The starting design was a nanobody set against a winged helix-turn-helix DNA-binding protein from Streptosporangiaceae. All structures and effects on binding described here were computed estimates, not measurements.

Target: MTSDGDHPGRHSWTFLSNHAHVLACLDRDPDATMREVAAQVGITLRGVQAIVADLAREGYVHVERQGRRNHYTVLRDRPLRHPLERHASVGGLLGALRPEQAAHRADVG

Starting nanobody: EVQLVESGGGVVQPGGSLRLSCVASRIILRLGVVAWYRQTPGNQRDWLATINTDGRTNYADSVKGRFTVSRDNAKNTVYLQMNSLRPEDTALYYCRDLYRDYWGQGTLVTVSS

The two are predicted to dock like this:
């Protein structure tokens, strides 16, 4: 249980936006609920819903309904948005974030 | 006017198998992320399966273990192998390229004795 003002593992800034964090979550678990994604990213449910809406509107995520849950497809061939990044794809970004022995590597930090 | 073309539908007995194919109508268009759907009269199209460009696949619970989606990038073709078919699988089957939102016209699969 973390206390106010000093979260374990939280920094004053991160390299990637929460849009990128949500993409990574949905790419790893296409059947994740929005609550599960919110817990992983560390933001509100409404925040995740807004991000998913952005991603779907701009063609980065496709949403299919399957019973009571959604199924997400991250469109990995889409270019990143910022002019500095547009030569790279979503798949390239997510590949760099893939947790190959992530638990082991995370202990180094 | 780019369209996808499904083929391989037909009439088959319960328990039988069919393989559907999905190609682009224009040879120069490479298929991206492809999803398969089916539709019965009076109902919305149901998602069945998706195959990514790298070959990763996902399936709806209703078809897991019976249907397999695959791709042959050299032939620019995506396949849906349907095994253990049941009368409830009778439908029009569509493929869709999710990257550009191209659809096919559908191929009819009828499962009956």
């Amino acid at each position: 249980m973390t206390s106010d003002g000093d979260h374990p593992g939280r920094h004053s800034w991160t390299f990637l936006s929460n849009h990128a964090h949500v993409l990574a979550c949905l790419d790893r678990d296409p059947d994740a609920t929005m609550r599960e994604v919110a817990a992983q990213v560390g933001i509100t449910l409404r925040g995740v819903q807004a991000i998913v809406a952005d991603l779907a509107r701009e063609g980065y995520v496709h949403v299919e309904r399957q019973g009571r849950r959604n199924h997400y497809t991250v469109l990995r061939d889409r270019p990143l948005r910022h002019p500095l990044e547009r030569h790279a794809s979503v798949g390239g970004l997510l590949g760099a974030l893939r947790p190959e022995q992530a638990a082991h590597r995370a202990d180094v930090g | 006017e780019v369209q996808l073309v499904e083929s391989g539908g037909g009439v088959v007995q319960p328990g039988g198998s069919l393989r559907l194919s999905c190609v682009a109508s224009r040879i120069i268009l490479r298929l991206g992320v492809v999803a398969w759907y089916r539709q019965t009269p009076g109902n919305q199209r149901d998602w069945l399966a998706t195959i990514n460009t790298d070959g990763r696949t996902n399936y709806a619970d209703s078809v897991k273990g019976r249907f397999t989606v695959s791709r042959d990038n050299a032939k620019n073709t995506v396949y849906l192998q349907m095994n253990s078919l049941r009368p409830e699988d009778t439908a029009l089957y569509y493929c869709r390229d999710l990257y550009r939102d191209y659809w096919g016209q559908g191929t009819l699969v009828t499962v009956s004795s």

With each chain numbered sequentially, the binder's framework residues Tyr37 and Trp47 lay against the target's strands, Tyr37 hydrogen-bonding to Glu64 and Trp47 covering Glu64, Gln66 and His71. The binder's CDR loops reached along these strands and onto the target loop from Leu75 to Arg78. Each trial edited the best binder so far, called the parent sequence.

Trial 1 changed asparagine 58 to arginine in CDR2, and leucine 98 to tyrosine and tyrosine 99 to phenylalanine in CDR3. Asn58 had rested on the target's His71, Leu98 on His62 and Thr73, and Tyr99 on Asp77 and Arg78. Benchmarked against the parent sequence, the variant ranked far lower for predicted binding. It had no reliable pose, so crowding by the two larger side chains was only a possible explanation.

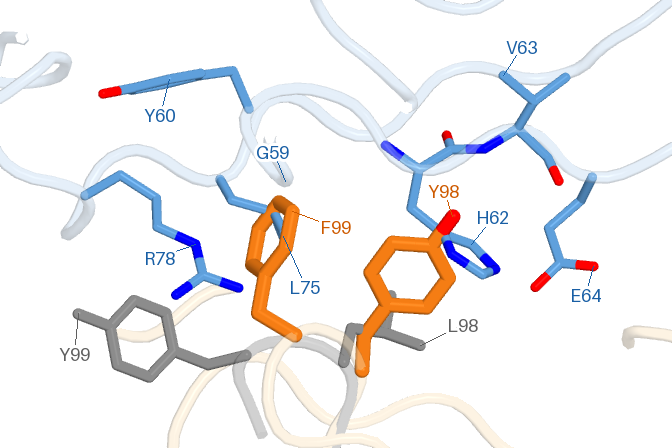
Tyrosine 99 to phenylalanine and leucine 98 to tyrosine near the target's His62, Leu75 and Arg78, with old side chains gray, new ones orange and target residues blue. In every panel, a dashed line is a polar contact in that particular model; the text follows the consensus of the predictions, so the two can differ.

Trial 2 changed glycine 32 to tyrosine and valine 33 to alanine in CDR1. Gly32 had no steady contact, while Val33 leaned on the target's Leu75. With these edits, the complex was predicted to be much less stable. No convincing pose emerged to show why.

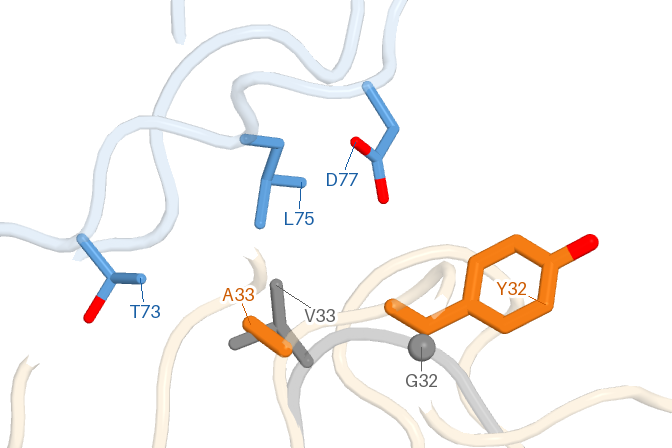
Valine 33 to alanine and glycine 32 to tyrosine beside the target's Thr73, Leu75 and Asp77.

Trial 3 changed asparagine 58, on the target's His71, to threonine, and arginine 96 in CDR3, hydrogen-bonded to His62, to serine. The variant was expected to bind far less tightly than the parent sequence. Its placement was uncertain, though serine was probably too short to reach His62.

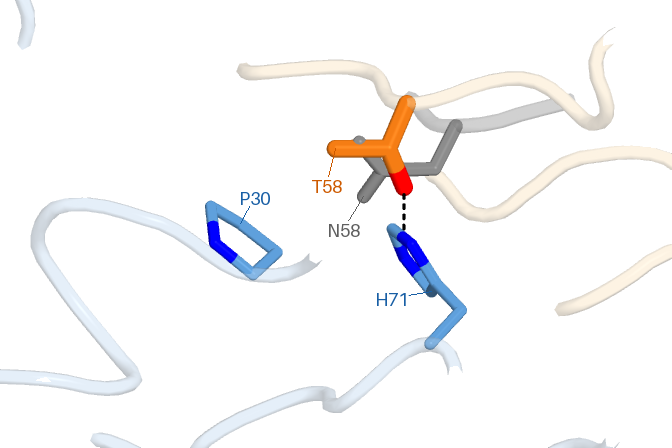
Asparagine 58 to threonine near the target's Pro30 and His71.

Trial 4 changed threonine 50 to isoleucine and aspartate 54 to tyrosine in CDR2. Thr50 had grazed the target's Thr73, and Asp54 had no lasting contact. Binding was predicted to be much poorer. Both edits added hydrophobic bulk, but without a trustworthy pose the cause stayed open.

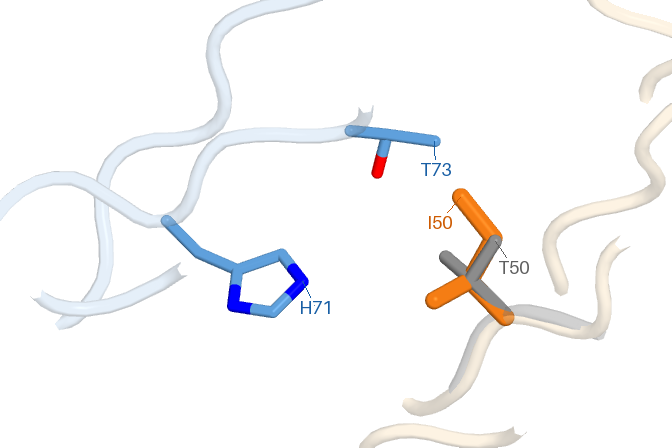
Threonine 50 to isoleucine beside the target's His71 and Thr73.

Trial 5 changed asparagine 52 to lysine and threonine 53 to arginine in CDR2. Asn52 had brushed the target's Thr73 and Val74, and Thr53 its Asp77. What the pair produced was far weaker predicted binding, with no settled pose. Two new positive charges near the target's Arg76 may have been repelled.

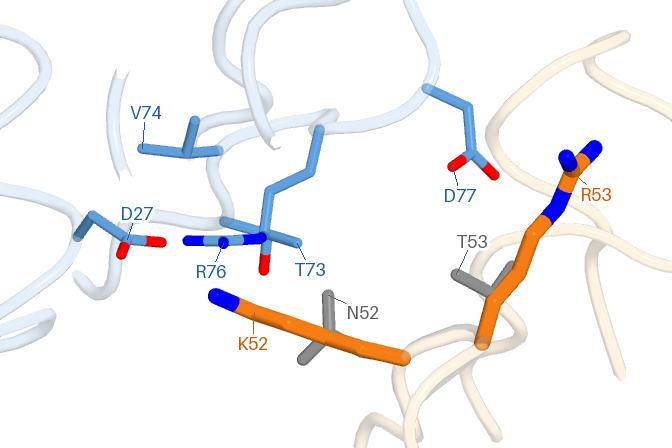
Asparagine 52 to lysine and threonine 53 to arginine near the target's Val74, Arg76 and Asp77.

Trial 6 changed valine 33, on the target's Leu75, to alanine, and tyrosine 59 in CDR2, just touching Gln66, to glutamine. This variant ranked higher for predicted binding and became the parent sequence. Ala33 only skimmed the target's Thr73 and Leu75, Gln59 made no steady contact, and Tyr99 stopped packing on Asp77. However, the binder's Asn52 gained a hydrogen bond to the Val74 backbone, and Asp54 a salt bridge with Arg76. The smaller alanine may have let CDR2 settle closer, although neither edit was tested alone.

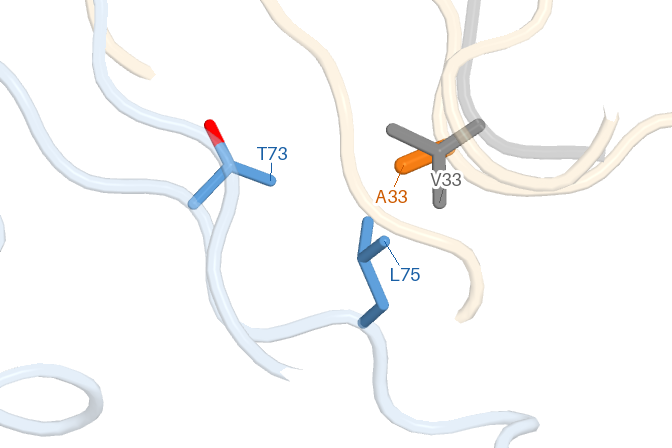
Valine 33 to alanine beside the target's Thr73 and Leu75.

Trial 7 changed aspartate 54 to glutamine, asparagine 58 to tyrosine and tyrosine 99 to arginine. Asp54 had paired with the target's Arg76, Asn58 now hydrogen-bonded to Asp31, and Tyr99 lay on Arg78 with a backbone hydrogen bond. The modelled complex became much less stable and had no dependable pose. Removing an acid near one target arginine and adding a positive charge near another plausibly both hurt.

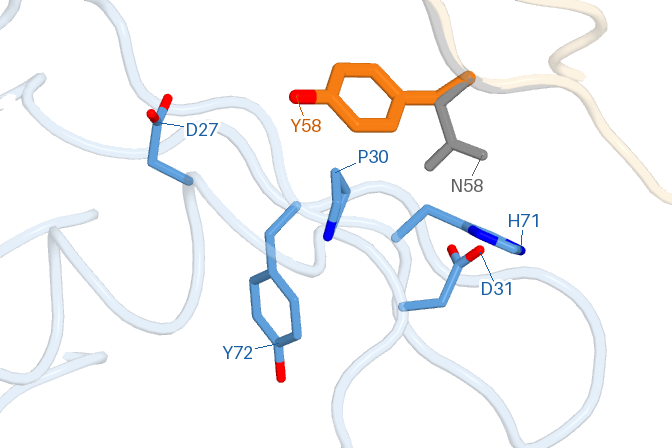
Asparagine 58 to tyrosine near the target's Pro30, Asp31 and His71.

Trial 8 changed glycine 32, lightly touching the target's Asp77, to tyrosine, and tyrosine 99, on Arg78, to methionine. The variant was predicted to bind far less tightly. It could not be placed with confidence, but flexible methionine may have been a poor substitute for a flat ring against Arg78.

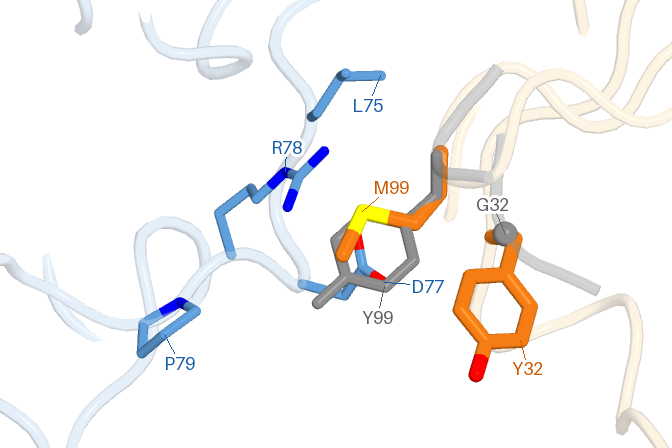
Tyrosine 99 to methionine and glycine 32 to tyrosine near the target's Asp77, Arg78 and Pro79.

Trial 9 changed glycine 32 to tyrosine, glutamine 59 back to tyrosine and tyrosine 99 to arginine. Gly32 had grazed the target's Asp77, Gln59 had no regular partner, and Tyr99 lay on Arg78. Binding was expected to be much poorer. The pose was unresolved, with repulsion between the new arginine and the target's Arg78 one possible cause.

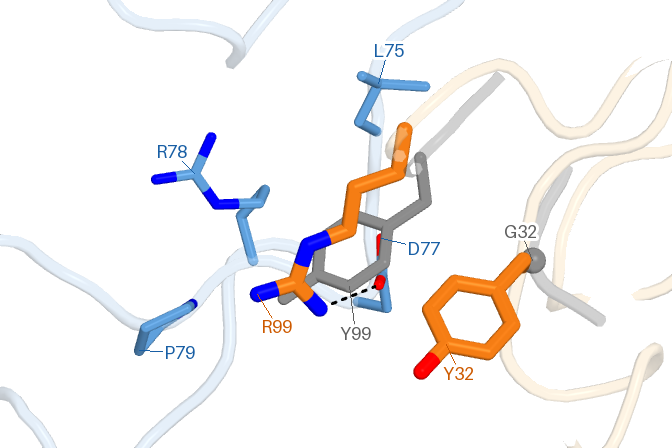
Tyrosine 99 to arginine and glycine 32 to tyrosine near the target's Asp77, Arg78 and Pro79.

Trial 10 changed aspartate 54, paired with the target's Arg76, to glutamine, and leucine 98, on His62 and Thr73, to valine. The result was far weaker predicted binding and no credible pose. Neutral glutamine could not form the salt bridge, and valine may have fallen short of the target's strands.

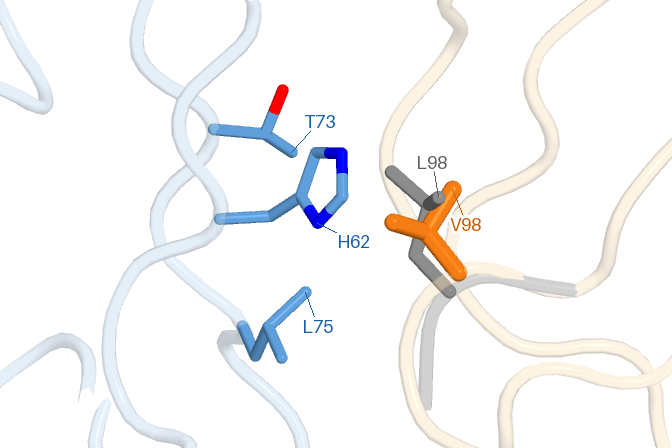
Leucine 98 to valine beside the target's His62, Thr73 and Leu75.

Trial 11 changed glycine 32, at the edge of the target's Asp77, to glutamate, and arginine 56 in CDR2 to phenylalanine. Arg56 had made a salt bridge and a hydrogen bond with the target's Asp27, while sitting near the like-charged Arg76. The variant ranked far lower for predicted binding and lacked a clear pose. Glutamate may have repelled Asp77, and phenylalanine offered no charge pairing to replace the one it removed.

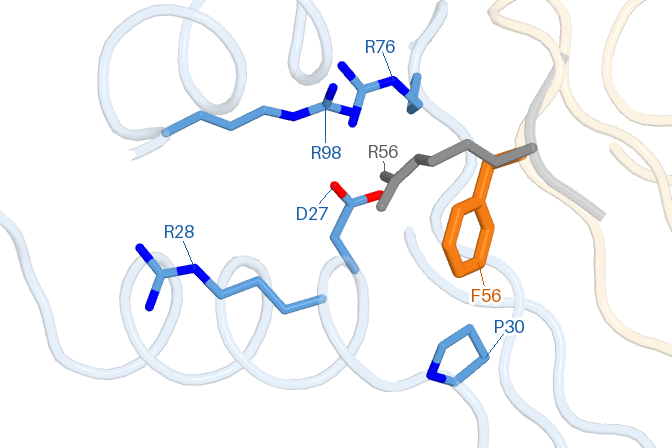
Arginine 56 to phenylalanine near the target's Asp27, Arg76 and Arg98.

Trial 12 changed alanine 33, skimming the target's Thr73 and Leu75, to glutamate, and asparagine 52, bonded to the Val74 backbone, to threonine. The complex was predicted to be much less stable, and its geometry was uncertain. A charge beside hydrophobic Leu75 was probably costly, and threonine may not have reached the backbone.

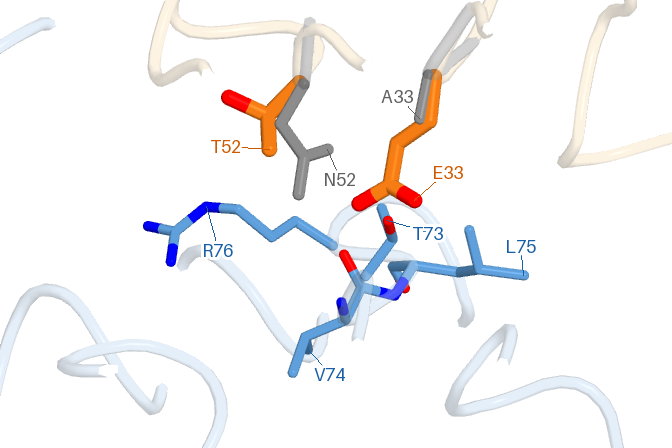
Asparagine 52 to threonine and alanine 33 to glutamate near the target's Thr73, Val74 and Leu75.

Trial 13 changed asparagine 52, bonded to the target's Val74, to histidine, and tyrosine 99, on Arg78, to valine. The variant was expected to bind far less tightly. His52 merely brushed the target's Thr73, Val74 and Arg76, and Val99 its Leu75 and Arg78. Losing both hydrogen bonds to the target and the ring's packing apparently outweighed a regained bond from the binder's Arg96 to His62.

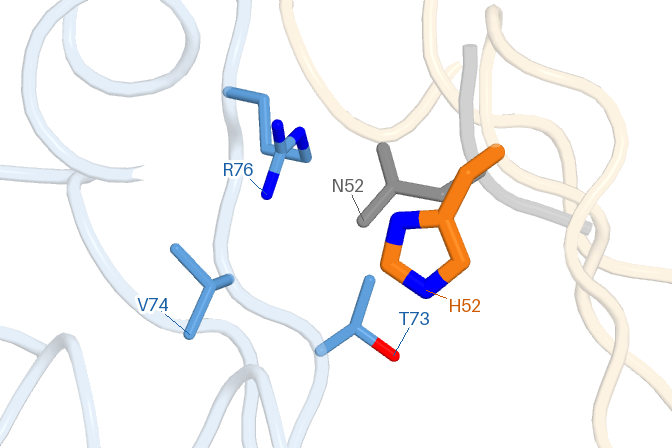
Asparagine 52 to histidine beside the target's Thr73, Val74 and Arg76.

Trial 14 changed leucine 29 in CDR1 to serine, glycine 32 to tyrosine and glutamine 59 back to tyrosine. Of the old residues, only Gly32 had touched the target, lightly at Asp77. Binding was predicted to be better, and all three edits entered the parent sequence. Tyr32 packed on the target's Asp77, Tyr99 returned to it and Thr53 hydrogen-bonded to it, likely securing that loop. Ser29 had no steady contact, and Tyr59 grazed Gln66. Trial 9 had shared both tyrosine edits, which suggested that its problem was replacing Tyr99, though Ser29 may also have mattered.

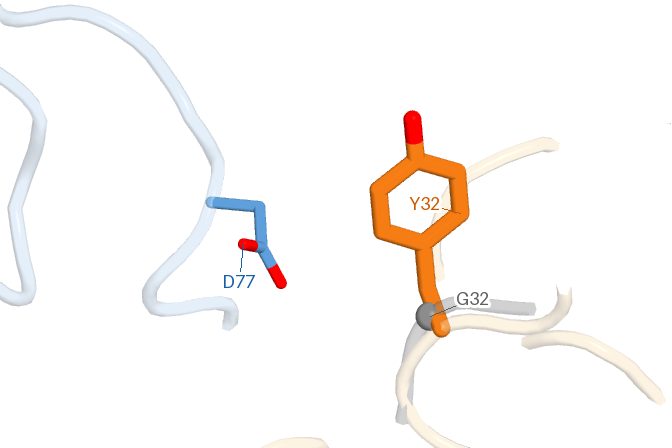
Glycine 32 to tyrosine beside the target's Asp77.

Trial 15 changed asparagine 52, bonded to the target's Val74, to glutamine, and arginine 56 to glutamate. Arg56 had held the target's Asp27 but lay close to its Arg76 and Arg98. The pair produced tighter predicted binding and was carried forward. Gln52 kept the backbone bond and added packing on Arg76, while Glu56 formed a salt bridge with that arginine. Turning repulsion into attraction probably helped offset the loss of the Asp27 contacts and of Thr53's packing on Asp77, but the two edits were not separated.

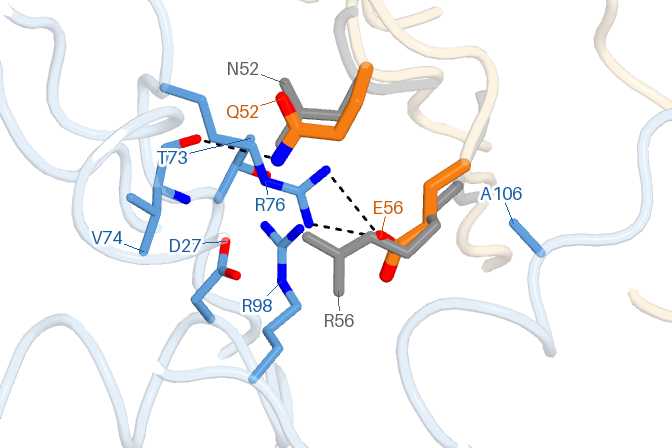
Arginine 56 to glutamate and asparagine 52 to glutamine near the target's Asp27, Val74, Arg76 and Arg98.

Trial 16 changed threonine 50 to methionine, asparagine 58 to threonine and arginine 96 to lysine. Thr50 had grazed the target's Thr73, Asn58 rested on His71, and Arg96 brushed His62 and Glu64. Against the parent sequence, the variant ranked lower for predicted binding. Met50 packed on Thr73, Thr58 added a hydrogen bond to His71, and Lys96 still brushed His62, so the contacts did not explain the decline.

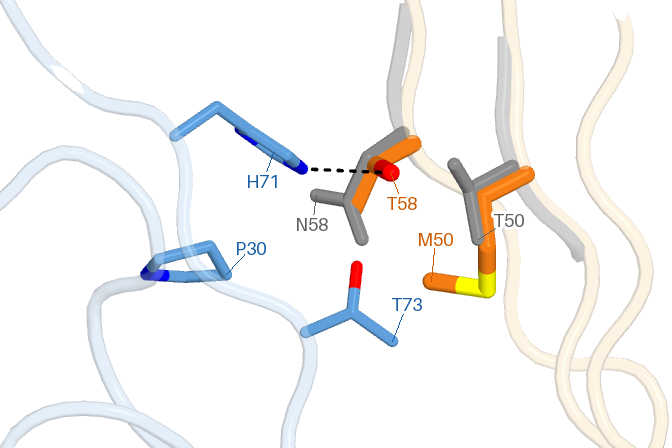
Asparagine 58 to threonine and threonine 50 to methionine near the target's Pro30, His71 and Thr73.

The best design came from trial 15. It had a confidently modelled interface and far better predicted binding than the start, from which it differed at Ser29, Tyr32, Ala33, Gln52 and Glu56.

Final nanobody: EVQLVESGGGVVQPGGSLRLSCVASRIISRLYAVAWYRQTPGNQRDWLATIQTDGETNYADSVKGRFTVSRDNAKNTVYLQMNSLRPEDTALYYCRDLYRDYWGQGTLVTVSS

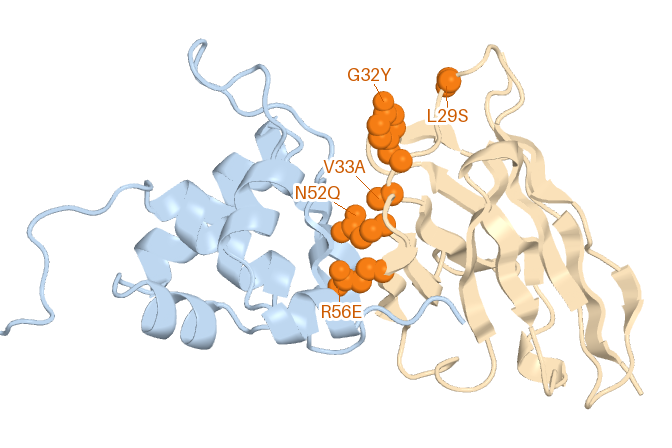
The final complex, with the target pale blue, the binder pale orange and side chains that differ from the start as orange spheres.

The predictions favored a binder that surrounded the target's Arg76, Asp77 and Arg78. That meant acids at binder positions 54 and 56 for Arg76, an amide at 52 for the Val74 backbone, Thr53 to hydrogen-bond with Asp77, tyrosines at 32 and 99 to pack on the loop, and a small residue at 33. On the target's strands, the binder kept Tyr37 and Trp47, which were never varied, with Asn58 on His71 and Leu98 on His62 and Thr73. Since edits always came in groups, the warnings were inferences: the predictions disfavored positive charge near the target's Arg76 and Arg78, acids at binder positions 32 and 33, and replacing Asp54, Asn58, Leu98 or Tyr99.